The binder covered a largely helical surface of a gammaproteobacterial DNA-binding HTH (helix-turn-helix) domain-containing protein, where exposed hydrophobic side chains lay among acidic and basic ones.

Target sequence: MVTTGSWIQALQAWADQQLSLGNKGILDEATPLFERTLIDIALKHTAGRRRDAANLLGWGRNTLTRKIKELGTTHSTGAKSE

The binder was an antibody Fv, with this starting sequence: VH: QVQLQQSGAELVKPGASVKLSCKASGYTFRVFEMNWVRQRPEQGLEWIGWILAFFGNTQYNEKFKGKATLTTDTSSSTAYMQLSRLTSEDSAVYFCARELTMIILDYWGQGTLVTVSA VL: DIVMTQSPATLSVTPGDRVSLSCRASQSVGEFLHWYQQKSHESPRLLIKYVDELESGIPSRFSGSGSGSDFTLSINSVEPEDVGVYYCQNTYDEPVTFGAGTKLELK

The two are predicted to dock like this:
Amino acid sequence: MVTTGSWIQALQAWADQQLSLGNKGILDEATPLFERTLIDIALKHTAGRRRDAANLLGWGRNTLTRKIKELGTTHSTGAKSE
Amino acid sequence: QVQLQQSGAELVKPGASVKLSCKASGYTFRVFEMNWVRQRPEQGLEWIGWILAFFGNTQYNEKFKGKATLTTDTSSSTAYMQLSRLTSEDSAVYFCARELTMIILDYWGQGTLVTVSA
Amino acid sequence: DIVMTQSPATLSVTPGDRVSLSCRASQSVGEFLHWYQQKSHESPRLLIKYVDELESGIPSRFSGSGSGSDFTLSINSVEPEDVGVYYCQNTYDEPVTFGAGTKLELK
Repeated sequence: MVTTGSWIQALQAWADQQLSLGNKGILDEATPLFERTLIDIALKHTAGRRRDAANLLGWGRNTLTRKIKELGTTHSTGAKSE
Repeated sequence: QVQLQQSGAELVKPGASVKLSCKASGYTFRVFEMNWVRQRPEQGLEWIGWILAFFGNTQYNEKFKGKATLTTDTSSSTAYMQLSRLTSEDSAVYFCARELTMIILDYWGQGTLVTVSA
Repeated sequence: DIVMTQSPATLSVTPGDRVSLSCRASQSVGEFLHWYQQKSHESPRLLIKYVDELESGIPSRFSGSGSGSDFTLSINSVEPEDVGVYYCQNTYDEPVTFGAGTKLELK
């Protein structure tokens, strides 16, 4: 049986590398990747029914819809090195 | 504001290859898939595939495997599509489009016209 | 591939009309159905996600309904700027596919 290392270990390695390179604002990448991944999986399990998908994620009835809107309107705050 | 600026029109001969570009600004380039869509004259929209720069992974419509190759340059926030072995059937407008989630395309480039003519 | 069939192909209207555009999928797509508008010489623009969720900045005269394999885009009072082609898109399965479009034009 093949197991990837824990996804926590992969996250740790990635974050450590980013910070070691002097990159700031790493949540600008990590947060949307995490949320979009879980939203997409939950929607697949509910055939696109947003309220049921929100329930699977432990969110209130309208939270998934709000999160998708926020992802679409969020502008990057990651800056190029100075 | 999110902007996708595509490269200019291409006129090429059958059998040639072309590399189209799509420069992104106003969002975190690496973490939203860049999709490509074809629109042939008087025809609808066809999904080609996407690339996610963060992992470097791609997904292609089976119809375009071997025809299209997607890449990115993260340092310039630019996505590329190379089209190979062009025929007159490849004459179309090609759009890049940012994926919000689940291949729902919330921002589109202006399109690049490719004309394949002997 | 899932085939998306839109009807009518062309719809001629007068400003103020209430109109409905049909989209049918060759199999159920759940609620993975989205709508785009493309005006002449422009790129497509996302209108509606997940059957009925209006994209930010889209006028409230637009609405969507349906489920499974049968969907409708409605405009409750057409404005002249609504002229263009409307596409439905399924994202249930890959490849994701679009309908051939309904052209909305003024009489």

Nothing was tested in the laboratory: the structures and all effects on binding were a model's predictions. Residues are numbered sequentially along each chain, not by an antibody scheme. Binder residues are marked VH or VL, and unmarked residues belong to the target.

Trial 1 combined R to N at position 30 of VH with D to Q at position 52 of VL, and predicted affinity was lower than for the starting design. VH R30, in CDR-H1, had packed against E29 and formed a salt bridge with it, whereas asparagine offered only a hydrogen bond. VL D52, in CDR-L2, had formed a salt bridge with R50, which glutamine hardly reached. Removing complementary charges probably caused the decline, although the two mutations could not be weighed separately.

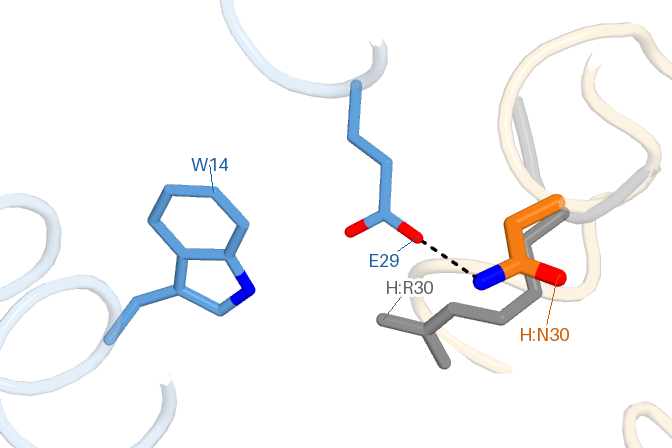
R to N at position 30 of VH, with the old side chain in gray, the new one in orange, and target W14 and E29 in blue. These views use one predicted model apiece and draw its polar contacts as dashes; the discussion ignores those that don't recur across predictions.

Trial 2 changed Y to E at position 107 of VH and scored about level with the starting design, which was retained. This CDR-H3 tyrosine had only grazed G72, and glutamate made no lasting contact, suggesting that the position contributed little.

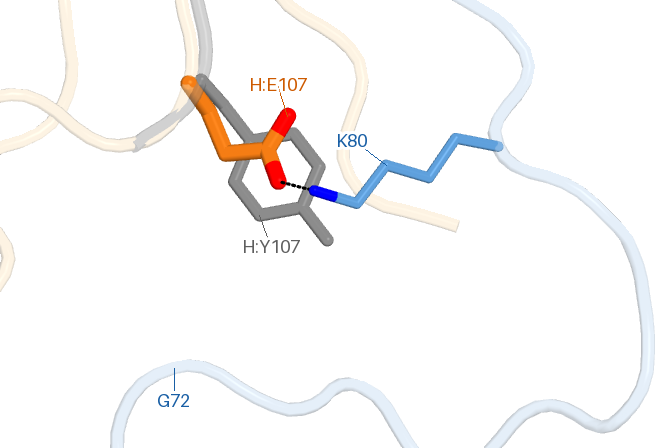
Y to E at position 107 of VH, with target G72 and K80.

Trial 3 paired F to G at position 32 of VH with E to V at position 31 of VL, and was strongly disfavored by the calculation. VH F32 had rested against R36. VL E31, in CDR-L1, had lain along G48 and R49, its main chain hydrogen-bonded to that of A47. The variant could not be placed reliably, so its contacts were unknown. Glycine may have loosened its loop as well as removing a ring, and branched valine may have disturbed the main-chain pairing.

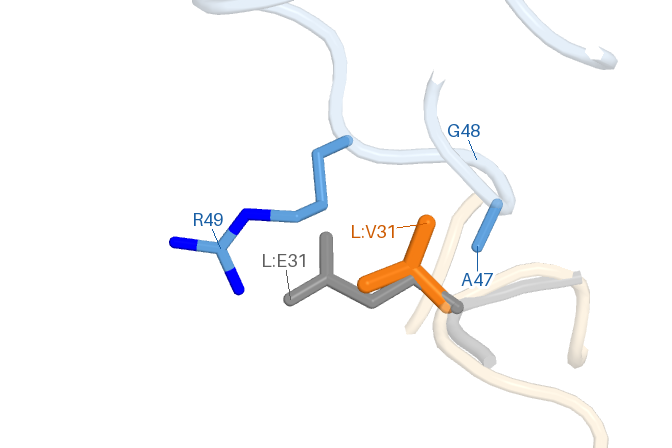
E to V at position 31 of VL, overlaid on the earlier pose with target A47, G48 and R49.

In trial 4, T to D at position 101 of VH gave much lower predicted affinity. The CDR-H3 threonine had lightly contacted R36 and D40, and with aspartate the model found no dependable binding arrangement. Repulsion between the new carboxylate and D40 was a plausible cause.

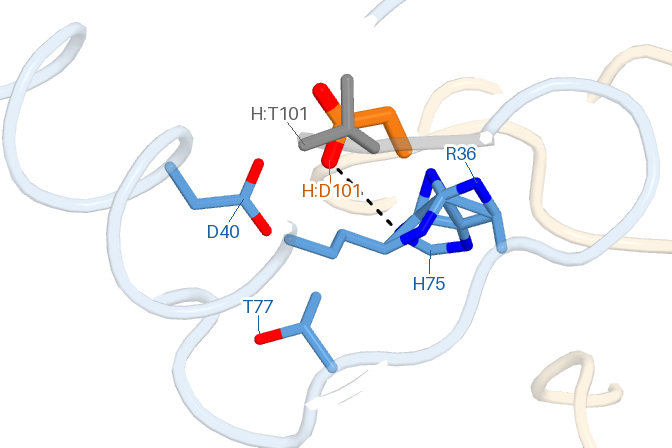
T to D at position 101 of VH, with target R36, D40, H75 and T77.

Trial 5 introduced F to P at position 54 and D to N at position 106, both in VH, and scored far below the starting design. VH F54, in CDR-H2, had covered W14, E29 and L33, while VH D106 had merely brushed G72. The new complex was too uncertain to interpret. Replacing an aromatic ring on a mostly hydrophobic patch with backbone-constraining proline seemed the likelier cause, but was not tested alone.

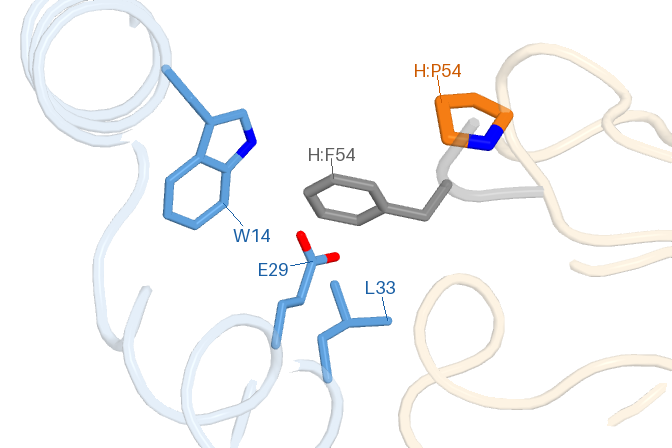
F to P at position 54 of VH, overlaid on the earlier pose with target W14, E29 and L33.

Trial 6, L to Q at position 100 of VH, was disfavored by the calculation. The CDR-H3 leucine had packed against I68 and L71. Glutamine kept the I68 contact and the backbone hydrogen bond to R36, but lost L71. Although VH T101 now also reached I68, a polar amide apparently suited this hydrophobic pair less well.

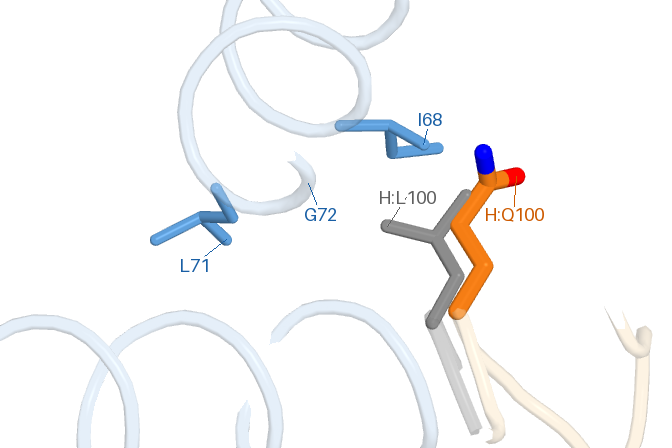
L to Q at position 100 of VH, with target I68, L71 and G72.

Trial 7 joined F to V at position 32 of VH with Y to Q at position 50 of VL, and predicted affinity was far lower. Valine scarcely reached R36, where the phenylalanine had packed. Glutamine stayed against R50 but lacked the tyrosine's backbone hydrogen bond to it and its contact with L43. Aromatic rings offer broad faces to arginine and leucine, and losing those faces probably mattered.

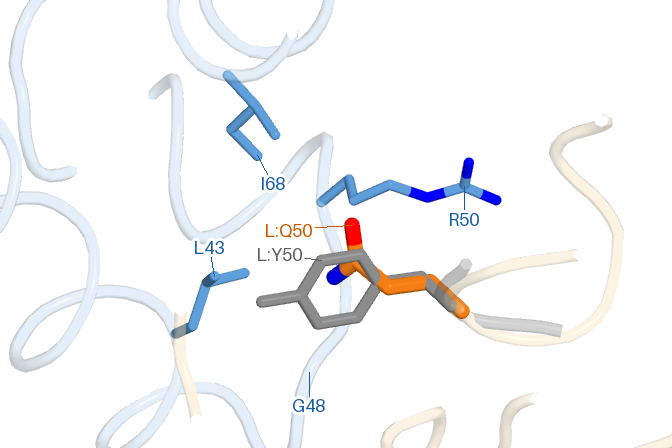
Y to Q at position 50 of VL, with target L43, G48, R50 and I68.

Trial 8 made two VL mutations, E to D at position 53 and D to N at position 93. It scored above the starting design and became the best design so far. The shorter acid preserved the salt bridge with R50, and VL K49 gained packing against I68. Neither residue at VL position 93, in CDR-L3, held a steady contact. A closer fit of CDR-L2 or the removal of a negative charge may have helped, but neither mutation could be credited alone.

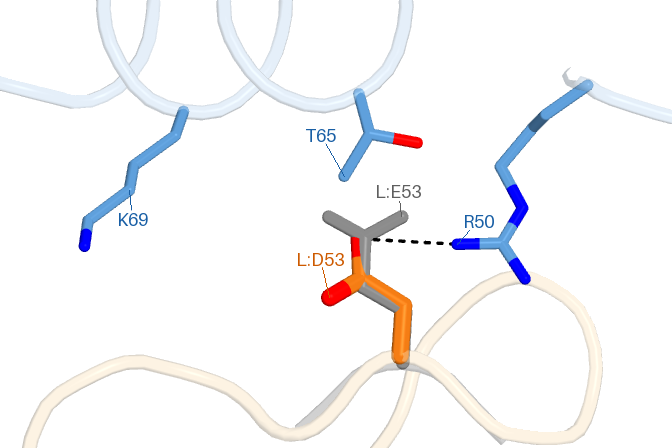
E to D at position 53 of VL, with target R50, T65 and K69.

Trial 9 combined G to A at position 26 of VH with D to V at position 53 of VL, and scored below the best design so far. The VH position remained at the margin, near T74. Valine packed against R50 but could not form the salt bridge, and VL Y50 lost its backbone hydrogen bond to that arginine. Nonpolar contact seemed a poor substitute for charge pairing.

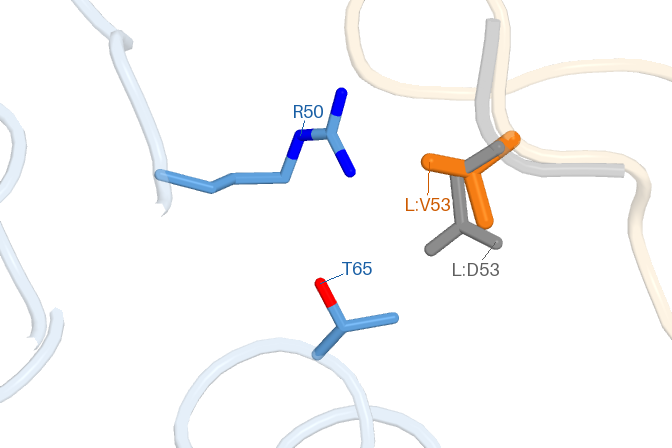
D to V at position 53 of VL, with target R50 and T65.

In trial 10, E to T at position 99 of VH gave higher predicted affinity and was carried forward. In the preceding best design, this CDR-H3 glutamate had formed a salt bridge with R36. Threonine only skimmed R36, and a hydrogen bond from VH T101 to D40 also disappeared. These contact losses did not explain the improvement.

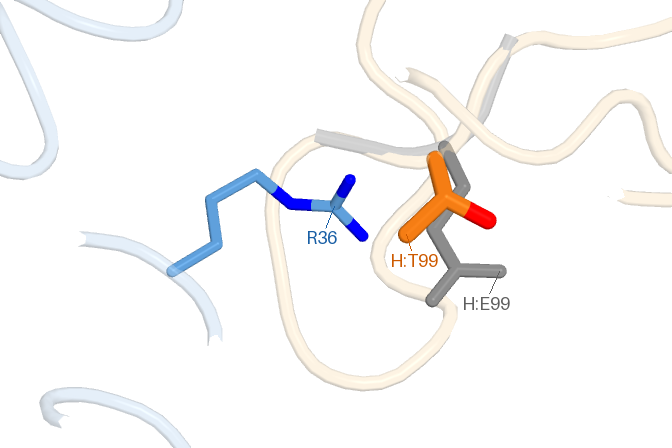
E to T at position 99 of VH, with target R36.

Trial 11 paired M to H at position 102 of VH with Y to E at position 50 of VL, and the calculation disfavored it. Histidine kept methionine's packing against D40 and K44, adding L43 and a hydrogen bond to the D40 backbone. Glutamate gave up tyrosine's L43 contact and formed a salt bridge with R50, while VL D52 lost its own. The added acid may simply have competed for an arginine that already had partners, though histidine's share remained unknown.

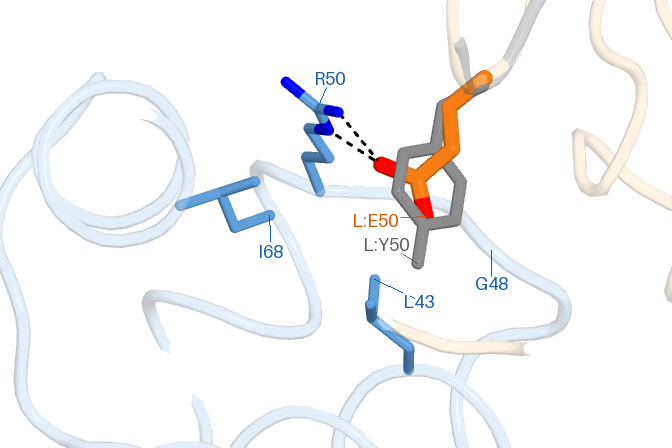
Y to E at position 50 of VL, with target L43, G48, R50 and I68.

Trial 12 changed D to Q at position 53 and S to K at position 56, both in VL, and predicted affinity was lower. Glutamine packed against R50 and T65, but replaced the salt bridge to R50 with a hydrogen bond. VL position 56 exchanged a glancing contact with K69 for one with T73. As in trial 9, the result suggested that R50 preferred an acidic partner here.

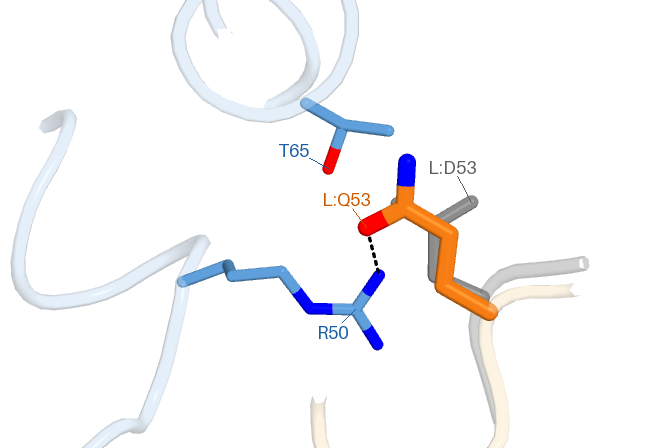
D to Q at position 53 of VL, with target R50 and T65.

Trial 13, V to T at position 31 of VH together with Y to W at position 50 of VL, scored below the best design so far. Valine had fitted against E29, P32 and L33, and the similarly shaped but more polar threonine lost P32. Tryptophan retained L43 and R50 and reached I68, but dropped the backbone hydrogen bond to R50. Elsewhere, VH L100 lost its backbone bond to R36, while VH T101 regained its bond to D40. Either the added polarity or the larger ring could have been responsible.

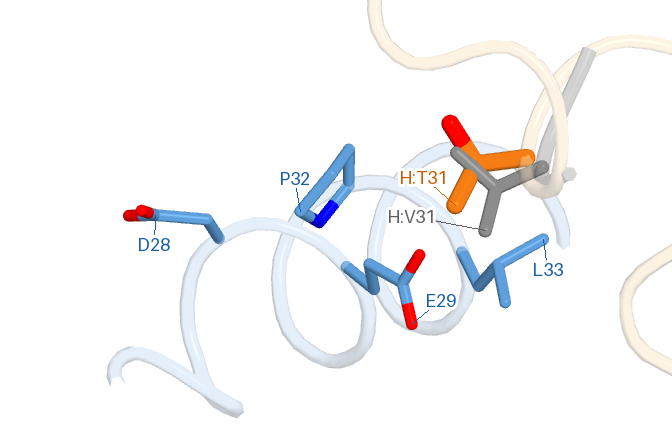
V to T at position 31 of VH, with target D28, E29, P32 and L33.

Trial 14 introduced M to T at position 102 and I to V at position 104, both in VH. The pair was favored by the calculation and kept. Where methionine had lain against D40 and K44, threonine packed against D40 and L43 and made a backbone hydrogen bond to D40. VH position 104 had no stable contact before or after. VH T99 gained a backbone hydrogen bond to R36, and VH F55 reached L33. Against this, VH E33 came close to the like-charged D40, VH F54 left E29, and VL Y50 lost its backbone bond to R50. The smaller side chains may together have let CDR-H3 settle better against the helix.

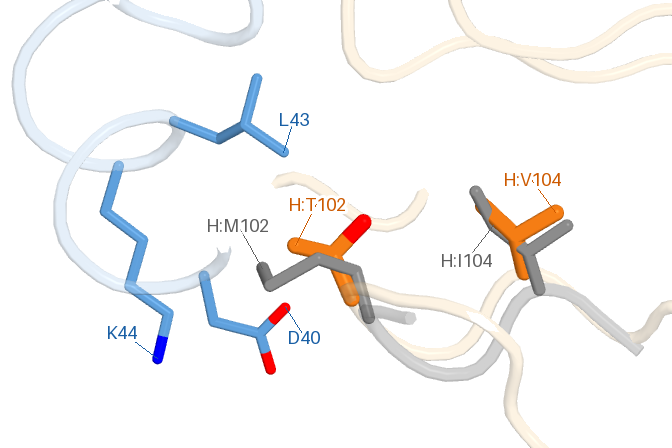
M to T at position 102 and I to V at position 104 of VH, with target D40, L43 and K44.

Trial 15, V to I at position 29 of VL, left predicted affinity essentially unchanged and was not adopted. Both residues made only faint contact with A47, so the extra carbon apparently had little to engage.

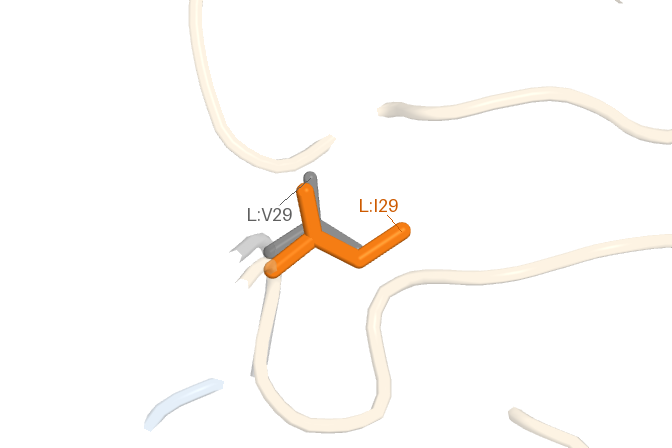
V to I at position 29 of VL, with no target residue near enough to be drawn.

Trial 16 changed V to M at position 31 of VH and scored far below the best design so far. Methionine kept the P32 contact and the backbone hydrogen bond to R36, but lost E29 and L33. Hydrophobicity alone appeared insufficient at a site that suited a compact, branched side chain.

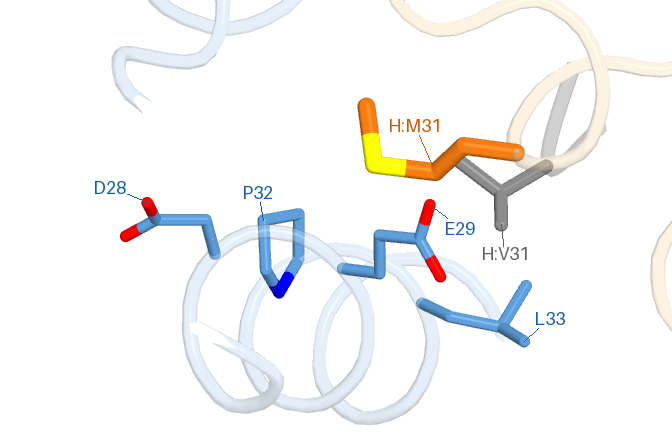
V to M at position 31 of VH, with target D28, E29, P32 and L33.

The best design overall came from trial 14. It carried E to T at position 99, M to T at position 102 and I to V at position 104 of VH, with E to D at position 53 and D to N at position 93 of VL. Its interface was modelled with confidence, and its predicted affinity was far higher than at the start.

Final sequence: VH: QVQLQQSGAELVKPGASVKLSCKASGYTFRVFEMNWVRQRPEQGLEWIGWILAFFGNTQYNEKFKGKATLTTDTSSSTAYMQLSRLTSEDSAVYFCARTLTTIVLDYWGQGTLVTVSA VL: DIVMTQSPATLSVTPGDRVSLSCRASQSVGEFLHWYQQKSHESPRLLIKYVDDLESGIPSRFSGSGSGSDFTLSINSVEPEDVGVYYCQNTYNEPVTFGAGTKLELK

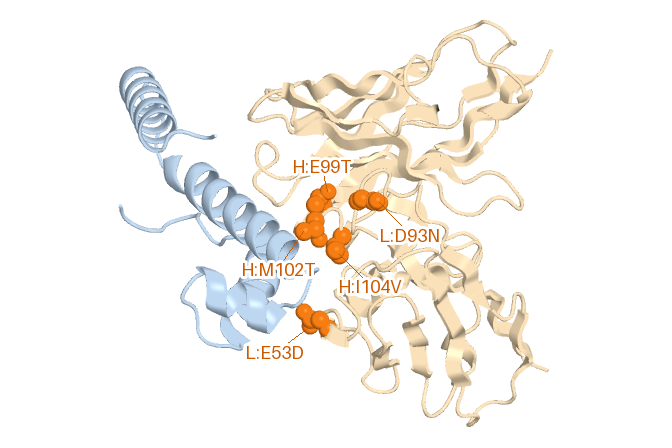
The final complex, with the target in pale blue, the binder in pale orange and the mutated side chains as orange spheres.

Taken together, the predictions favored well-fitted nonpolar side chains flanked by complementary charges, although much of the evidence came from paired mutations. Single mutations supported compact VH V31 against E29, P32 and L33, and aliphatic VH L100 against I68 and L71. Paired ones pointed to aromatic VH F32 on R36, VH F54 on W14 and L33, and VL Y50 on L43 and R50. They also suggested keeping basic VH R30 beside E29, acidic VL D52 and VL D53 beside R50, and VL E31 along the A47 loop. In CDR-H3, the preferred design had small, neutral threonines at VH positions 99 and 102, making backbone hydrogen bonds to R36 and D40. The calculation disfavored designs that put an acid at VH position 101 near D40, stripped away the aromatic rings, neutralized the partners of R50, lengthened VH position 31, or placed polar side chains on the hydrophobic patches.